Side-chain swaps in a minibinder against a clostridial DUF3870 protein

The site on this DUF3870 domain-containing protein from Clostridia confronts a binder with charged and nonpolar groups at close quarters. Its helices carry several lysines, interspersed with acidic and hydrophobic residues, and beside them runs a polar strand with backbone groups available for hydrogen bonding. A binder has to cover this surface while compensating the polar groups that it takes out of water.

Target sequence: MKYTTNTTYIVGNSKSQQNNPITHVYGAFFIAFVIDNDTEEIIDVECNSILPLTNDFIKTIFIGKSIRYDFDHLKAEVEKRYLGSSQKAILVAFKDAQKKYTDVKSGKDIQL

Starting binder, 87 residues: GIEEKFTLKGEEIILEKFDENEYVAIFGPEKIGWNLFKEFLSRNGFSEEDLEIDESDTGVYAFISPELANIMRAFIKELKEKYEHDQ

A model of the two together, with the target as the first chain:
């Protein structure tokens, strides 16, 4: 089994072009994270890119990092190594996922 | 790291500094702080078109310059003076 029952699936998003009346090709950018419940480390990651290369690449940045503590490190790596138009969307999607994760773990209600 | 933080009606309003030239302002999903900040910007000669804004399920994220970070600090100070006793 690829993922144990001791993991959490969280999706973060960025909605930077939600109200474009001419084109609705992209409503939002999404990143899914699989988190180890004990370590709080990201063990897998995938975004809604059409290109498998993009998903292979972002795994090299995110896997092994903490969903709770490592934003500053992840921001530096994304800015240095991910030179594409979705760079800021990645950062917002991570912070969105981080907020959802921390809220769930603290017993708060979240919007999914 | 987080430089300024204020909670208004259950929603956080955050100014986060990354370096001397890069900040993010964060507002909650009900946009209570965001709507007040837009009014504050207008009073100070700015508008939301002066901001690089992104939204998510968890709120509004605005990437801002040091100048706009000063405006954000003044905004949070005004909120603290007006609302701190109502928390």
């Amino acid at each position: 089994m690829k993922y144990t029952t001791n993991t959490t699936y969280i999706v973060g998003n960025s909605k930077s072009q939600q109200n474009n009346p001419i084109t609705h090709v992209y409503g939002a950018f999404f990143i899914a994270f699989v988190i180890d419940n004990d370590t709080e480390e990201i063990i897998d990651v995938e975004c809604n890119s059409i290109l498998p290369l993009t998903n292979d690449f972002i795994k090299t940045i995110f896997i092994g990092k903490s969903i709770r503590y490592d934003f500053d490190h992840l921001k530096a790596e994304v800015e240095k190594r991910y030179l594409g138009s979705s760079q800021k969307a990645i950062l917002v999607a991570f912070k969105d996922a981080q907020k959802k994760y921390t809220d769930v773990k603290s017993g708060k209600d979240i919007q999914l | 790291g987080i430089e300024e933080k204020f909670t208004l009606k259950g929603e956080e309003i955050i100014l986060e500094k990354f370096d001397e030239n890069e900040y993010v302002a964060i507002f909650g999903p009900e946009k209570i702080g965001w709507n007040l900040f837009k009014e504050f910007l207008s009073r100070n000669g700015f508008s939301e078109e002066d901001l690089e804004i992104d939204e998510s399920d968890t709120g509004v994220y605005a990437f801002i310059s040091p100048e706009l970070a000063n405006i954000m600090r003044a905004f949070i100070k005004e909120l603290k003076e007006k609302y701190e006793h109502d928390q």

All structures and binding changes described here are computed predictions, and none comes from a laboratory measurement. In the starting model, the binder's fourth strand pairs with the target strand at Lys15, and the following loop lies against target Asn13, Asp96, Lys99 and Lys100. The binder's second, third and fifth strands present side chains to the target helices. Each mutant carries one swap in the binder and is compared with the baseline, meaning the best design up to that point.

1. Asp57Tyr replaces a loop residue that hydrogen-bonds to target Asn13 and forms salt bridges with Lys15 and Lys100. The aspartate also makes backbone hydrogen bonds with target Asn13 and Asp96, although it lies near the like charge of the latter. Predicted binding falls sharply. The mutant cannot be placed on the target with confidence, so its contacts are unknown, but lost charge pairing and added bulk are both plausible causes.

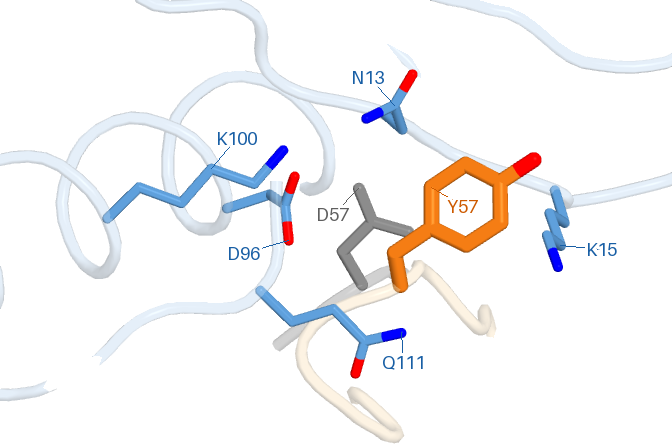
Asp57Tyr, with the old side chain in gray, the new one in orange, and target Asn13, Lys15, Asp96 and Lys100 in blue. Dashes in these pictures mark polar contacts in a single prediction; the text goes by what most predictions agree on, which may be fewer bonds.

2. Asp57Leu puts an aliphatic side chain in place of the same aspartate, the partner of target Asn13, Lys15 and Lys100. This binder is expected to bind far less avidly than the baseline. Again no reliable arrangement of the complex emerges. Leucine is smaller than tyrosine, which suggests that the difficulty goes beyond fitting an aromatic ring.

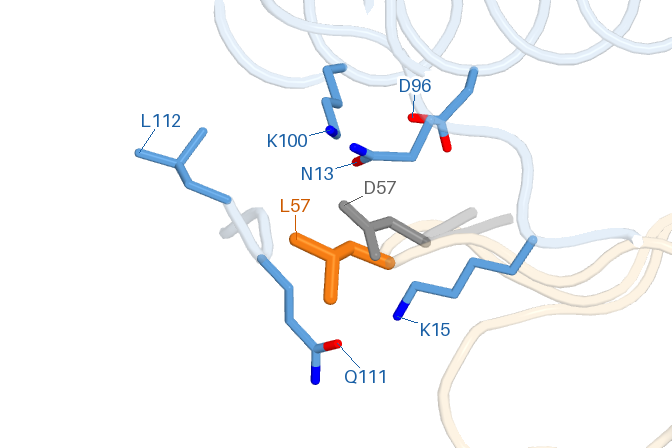
Asp57Leu beside target Asn13, Lys15, Asp96 and Lys100.

3. Asp54Ser alters a fourth-strand residue that hydrogen-bonds to target Ser14 and rests against Ser16 and Val92. Predicted affinity stays about the same, and the swap is not kept. Serine retains only the contact with Val92, so the aspartate's charge and hydrogen bond appear to bring little net benefit.

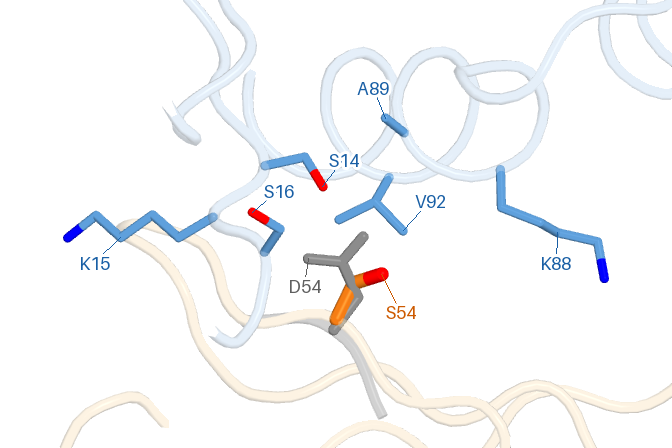
Asp54Ser with target Ser14, Ser16 and Val92.

4. Glu16Arg reverses a charge on the second strand, where the glutamate pairs with target Lys95 and sits near the acidic Asp72. The binder is predicted to attach less firmly. Its position on the target is too uncertain to assign contacts. Arginine could in principle complement Asp72, but trading attraction to Lys95 for repulsion probably costs more.

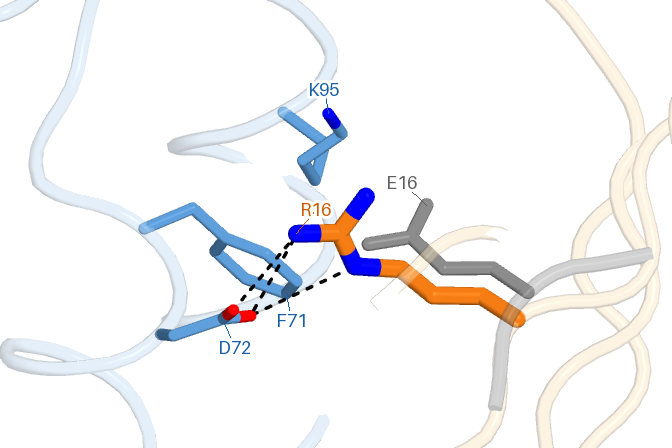
Glu16Arg near target Phe71, Asp72 and Lys95.

5. Glu67Pro falls in the binder's second helix, at a residue with no persistent target contact. Modelled binding is essentially unchanged, and the baseline stands. Proline likewise stays clear of the target. It often disrupts helices, but this position seems to tolerate it.

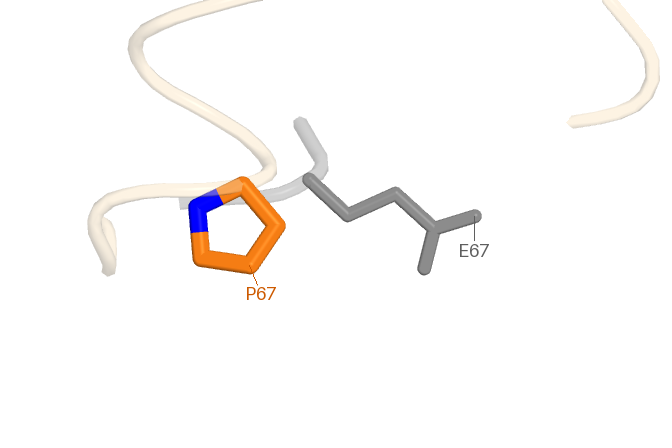
Glu67Pro, with no target residue near enough to be drawn.

6. Asp57Phe introduces a nonpolar ring where the loop aspartate engages target Asn13, Lys15 and Lys100. The mutant is expected to bind much less avidly than the baseline, and it yields no dependable model of the complex. Since phenylalanine fares like tyrosine, the tyrosine hydroxyl is unlikely to explain the result for mutant 1.

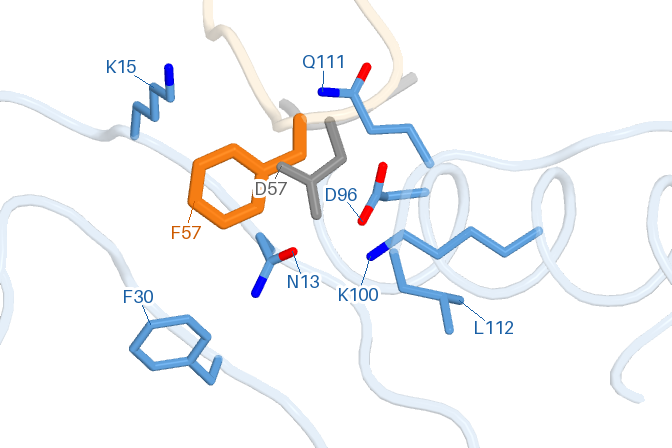
Asp57Phe among target Asn13, Lys15, Phe30, Asp96 and Lys100.

7. Tyr61Glu exchanges a fifth-strand aromatic residue, which lies against target Val92 and Lys95, for an acid. Predicted affinity drops steeply, and the binder's placement becomes uncertain. The ring probably covers the valine and the hydrocarbon stem of the lysine, a role that glutamate would fill poorly despite the positive charge nearby.

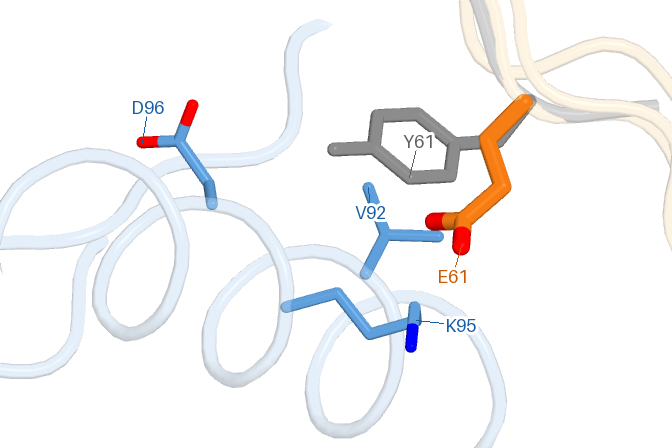
Tyr61Glu laid onto the earlier design's pose, with target Val92, Lys95 and Asp96.

8. Ser56Ala removes the hydroxyl from a fourth-strand residue that touches target Asp96 and hydrogen-bonds to it. The binder is predicted to hold the target more firmly, and this mutant becomes the baseline. Alanine still touches Asp96, while binder Asp54 loses contact with target Ser16 and binder Asp57 loses its salt bridge to target Lys15. These losses do not explain the gain, though a methyl group may be easier to bury here than a hydroxyl.

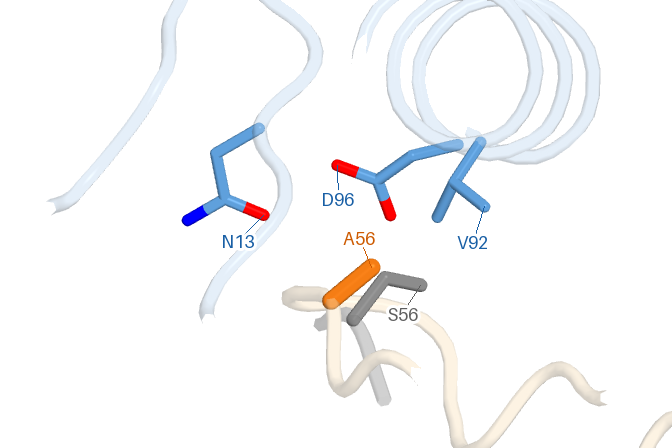
Ser56Ala with target Asn13, Val92 and Asp96.

9. Asp57Leu is now made alongside Ala56, where the aspartate hydrogen-bonds to target Asn13 and pairs with Lys100. Computed binding goes down, so the aspartate stays. Leucine keeps the backbone hydrogen bond with target Asp96 and leans on Lys100 and Leu112, but the salt bridge and the bonds to Asn13 are gone. Nonpolar contact apparently does not make up for them.

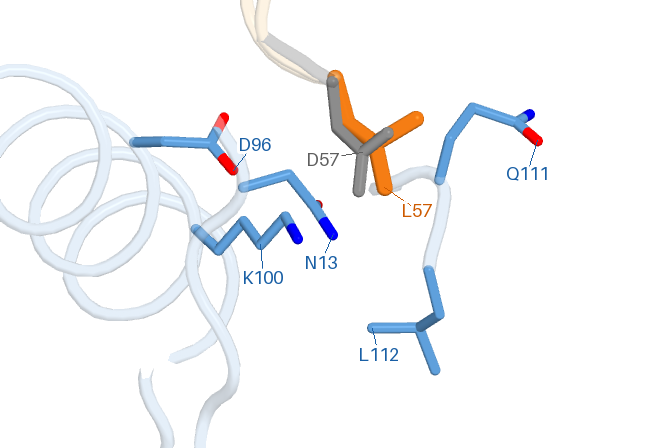
Asp57Leu with target Asn13, Asp96, Lys100 and Leu112.

10. Val24Leu lengthens a third-strand side chain that makes no consistent contact with the target. The mutant is expected to bind more avidly than the baseline, and Leu24 is carried forward with Ala56. Leucine reaches target Lys95, plausibly covering part of its hydrocarbon stem. Binder Phe18 also shifts from target Phe71 to Leu91, and binder Asp19 gains a salt bridge with target Lys75, so some of the benefit may be indirect.

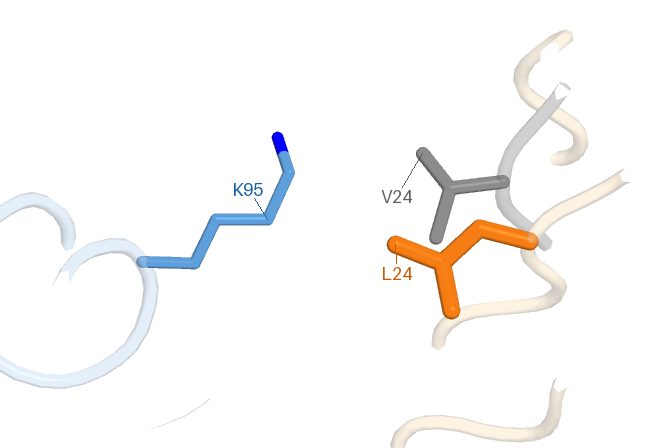
Val24Leu next to target Lys95.

11. Ala56His places an imidazole ring where the alanine methyl meets target Asp96. Predicted affinity falls a long way, and no trustworthy bound arrangement is found. The likely cause is crowding, because this residue directly follows the point where binder and target backbones pair.

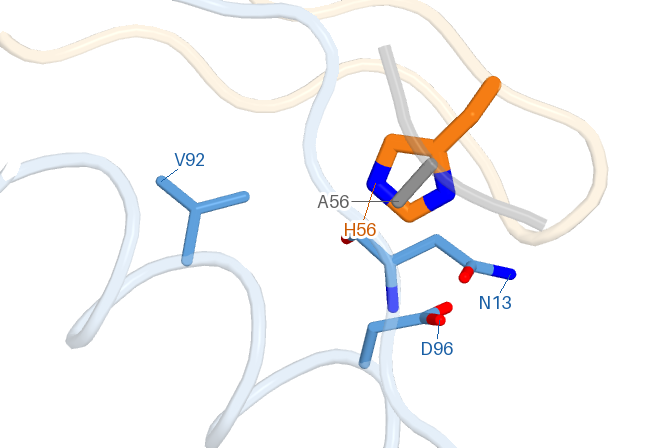
Ala56His with target Asn13, Val92 and Asp96.

12. Glu30Gln neutralizes a loop residue that has no lasting contact with the target. The binder is predicted to attach about as firmly as before, and the swap is set aside. Glutamine finds no steady partner either, consistent with a position whose charge matters little to the interface.

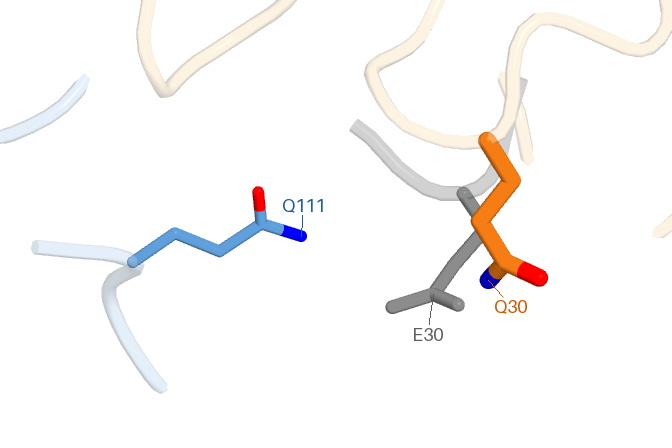
Glu30Gln with target Gln111.

13. Ile53Asn makes a fourth-strand residue polar at a point where its backbone hydrogen-bonds to that of target Gln17. Modelled binding stays put, and isoleucine is retained. Asparagine preserves the bond and also touches Gln17. Elsewhere, binder Phe18 moves from target Leu91 back to Phe71, and binder Glu22 replaces Asp19 as the partner of target Lys75. The tolerance probably reflects a main-chain interaction that either residue can supply.

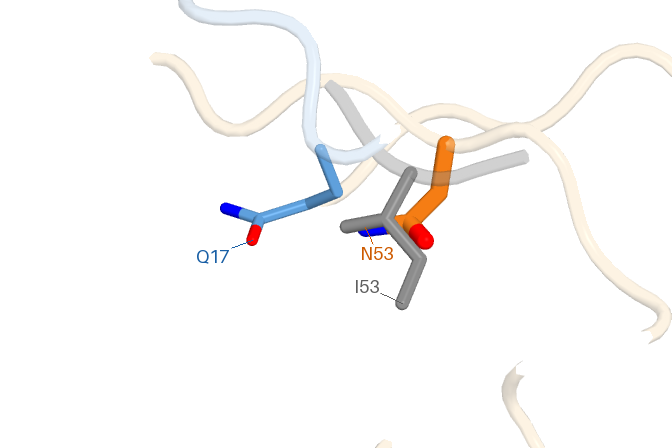
Ile53Asn beside target Gln17.

14. Ala56Ile puts a branched hydrophobic side chain at the alanine's contact with target Asp96. This mutant is expected to bind far less avidly than the baseline. Isoleucine touches target Asn13 and Ser14 as well as Asp96, but along the same strand binder Glu52 loses its packing against target Lys88, and binder Asp54 moves from target Val92 toward Lys15 and Ser16. The extra volume seems to displace the strand.

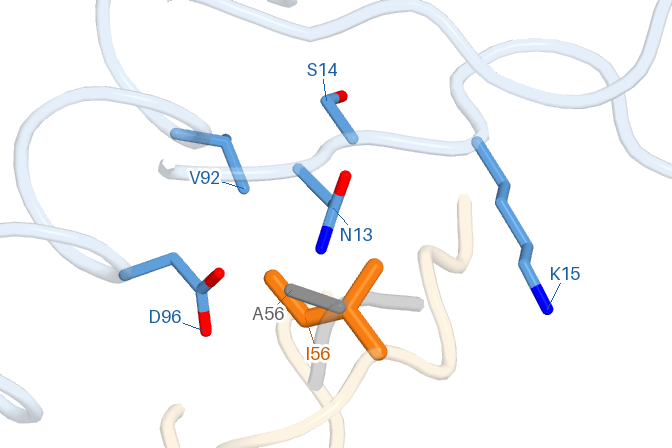
Ala56Ile among target Asn13, Ser14, Val92 and Asp96.

15. Glu55Gln removes the charge from the fourth-strand residue whose backbone pairs with target Lys15. Predicted affinity is about level, and the baseline is unchanged. The backbone hydrogen bond persists, although the salt bridge between binder Asp19 and target Lys75 lapses. As at position 53, the main chain appears to matter more than the side chain.

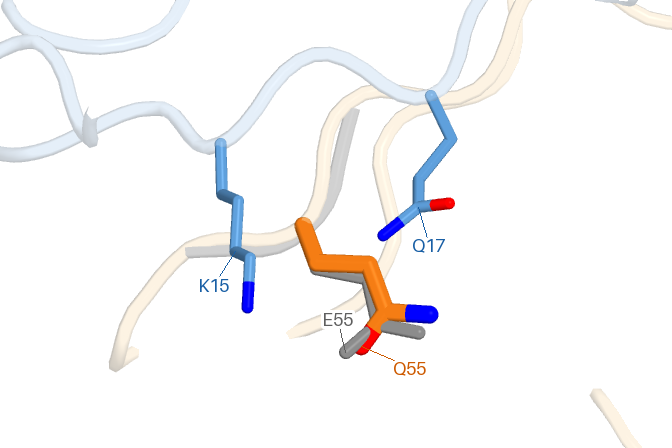
Glu55Gln with target Lys15 and Gln17.

16. Tyr61Asp substitutes a short acid for the ring that covers target Val92 and Lys95. The binder is predicted to attach much less firmly. Aspartate only grazes Val92 and no longer reaches Lys95. Together with the glutamate mutant, this suggests a need for broad nonpolar contact, although the added negative charge may also be harmful in itself.

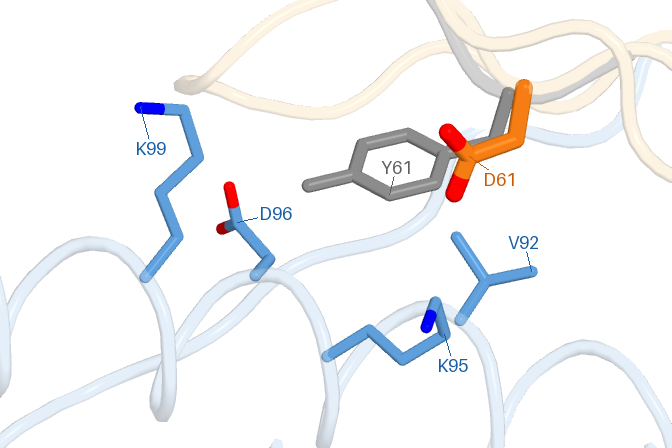
Tyr61Asp with target Val92, Lys95, Asp96 and Lys99.

17. Ala56Asn brings a polar amide to the position where alanine abuts target Asp96. Computed binding declines sharply. Asparagine touches target Asn13 and Asp96 and hydrogen-bonds to the Asn13 backbone, but the neighboring binder Asp57 loses its backbone hydrogen bonds with both. Histidine, isoleucine and asparagine differ in chemistry and are all larger than alanine or serine, which points to size as their shared problem.

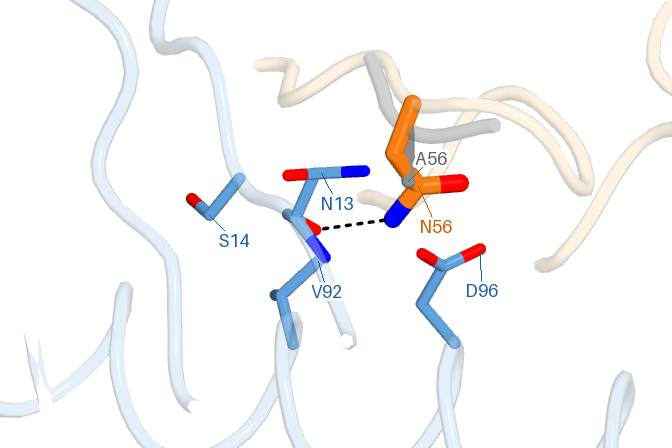
Ala56Asn among target Asn13, Ser14, Val92 and Asp96.

18. Glu22Phe replaces a third-strand acid that, in the current baseline, forms a salt bridge with target Lys88. The mutant is expected to bind less avidly. Phenylalanine makes no stable target contact, and target Lys75 loses both its salt bridge with binder Asp19 and its backbone hydrogen bond with binder Phe18. The swap seems to give up a useful charge pair without finding a surface for the ring.

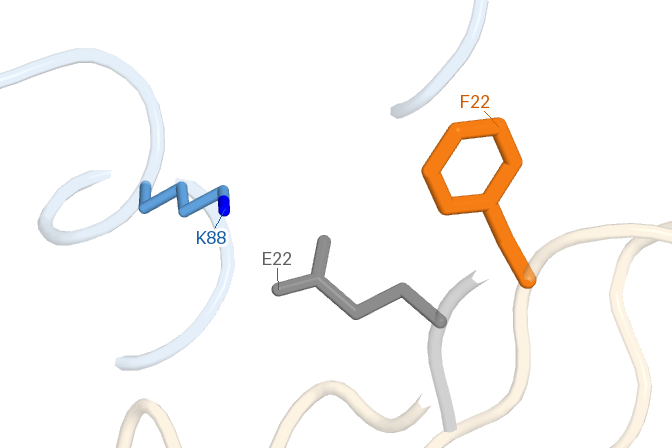
Glu22Phe near target Lys88.

19. Asp54Tyr installs an aromatic ring on the fourth strand, where the aspartate now touches only target Val92. Predicted affinity rises, and the swap is kept. Tyrosine lies against target Ser16, Lys88, Ala89 and Val92, spanning the strand and the helix. Because serine at this position changes little in the starting design, the gain probably comes from filling this space more than from removing the charge.

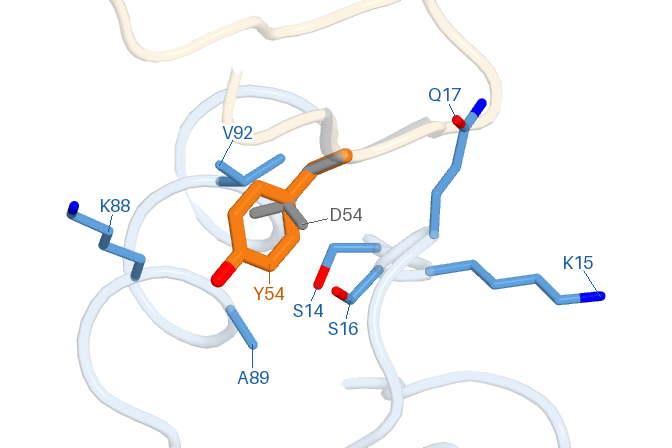
Asp54Tyr with target Ser16, Lys88, Ala89 and Val92.

The best design of the series combines Val24Leu, Asp54Tyr and Ser56Ala. It is predicted to bind far better than the starting design, and its interface is modelled with confidence.

Final sequence: GIEEKFTLKGEEIILEKFDENEYLAIFGPEKIGWNLFKEFLSRNGFSEEDLEIYEADTGVYAFISPELANIMRAFIKELKEKYEHDQ

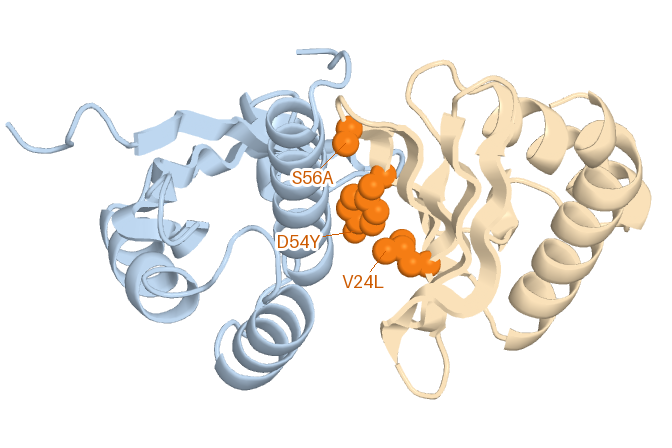
The final complex, with the target in pale blue, the binder in pale orange, and binder Leu24, Tyr54 and Ala56 as orange spheres.

The predictions favor a binder that pairs its backbone with the target and covers the neighboring helical surface with large side chains. Binder positions 53 and 55 supply the backbone hydrogen bonds to target Gln17 and Lys15, and each tolerates the amide side chain tested there. Binder Tyr54, Tyr61 and the unvaried Phe63 gather around target Val92, while Leu24 joins Tyr61 against target Lys95. Position 56, facing target Asp96, calls for a very small side chain, with alanine preferred to serine.

Around this core, the models favor acids opposite the target's lysines: binder Asp57 with Lys100, Glu16 with Lys95, and Glu22 with Lys88. Asp57 also hydrogen-bonds to target Asn13. The changes to avoid, on these predictions, are larger residues at binder position 56, bulky hydrophobic or aromatic residues at 57, acids at 61, charge reversal at 16, and a nonpolar ring in place of the acid at 22.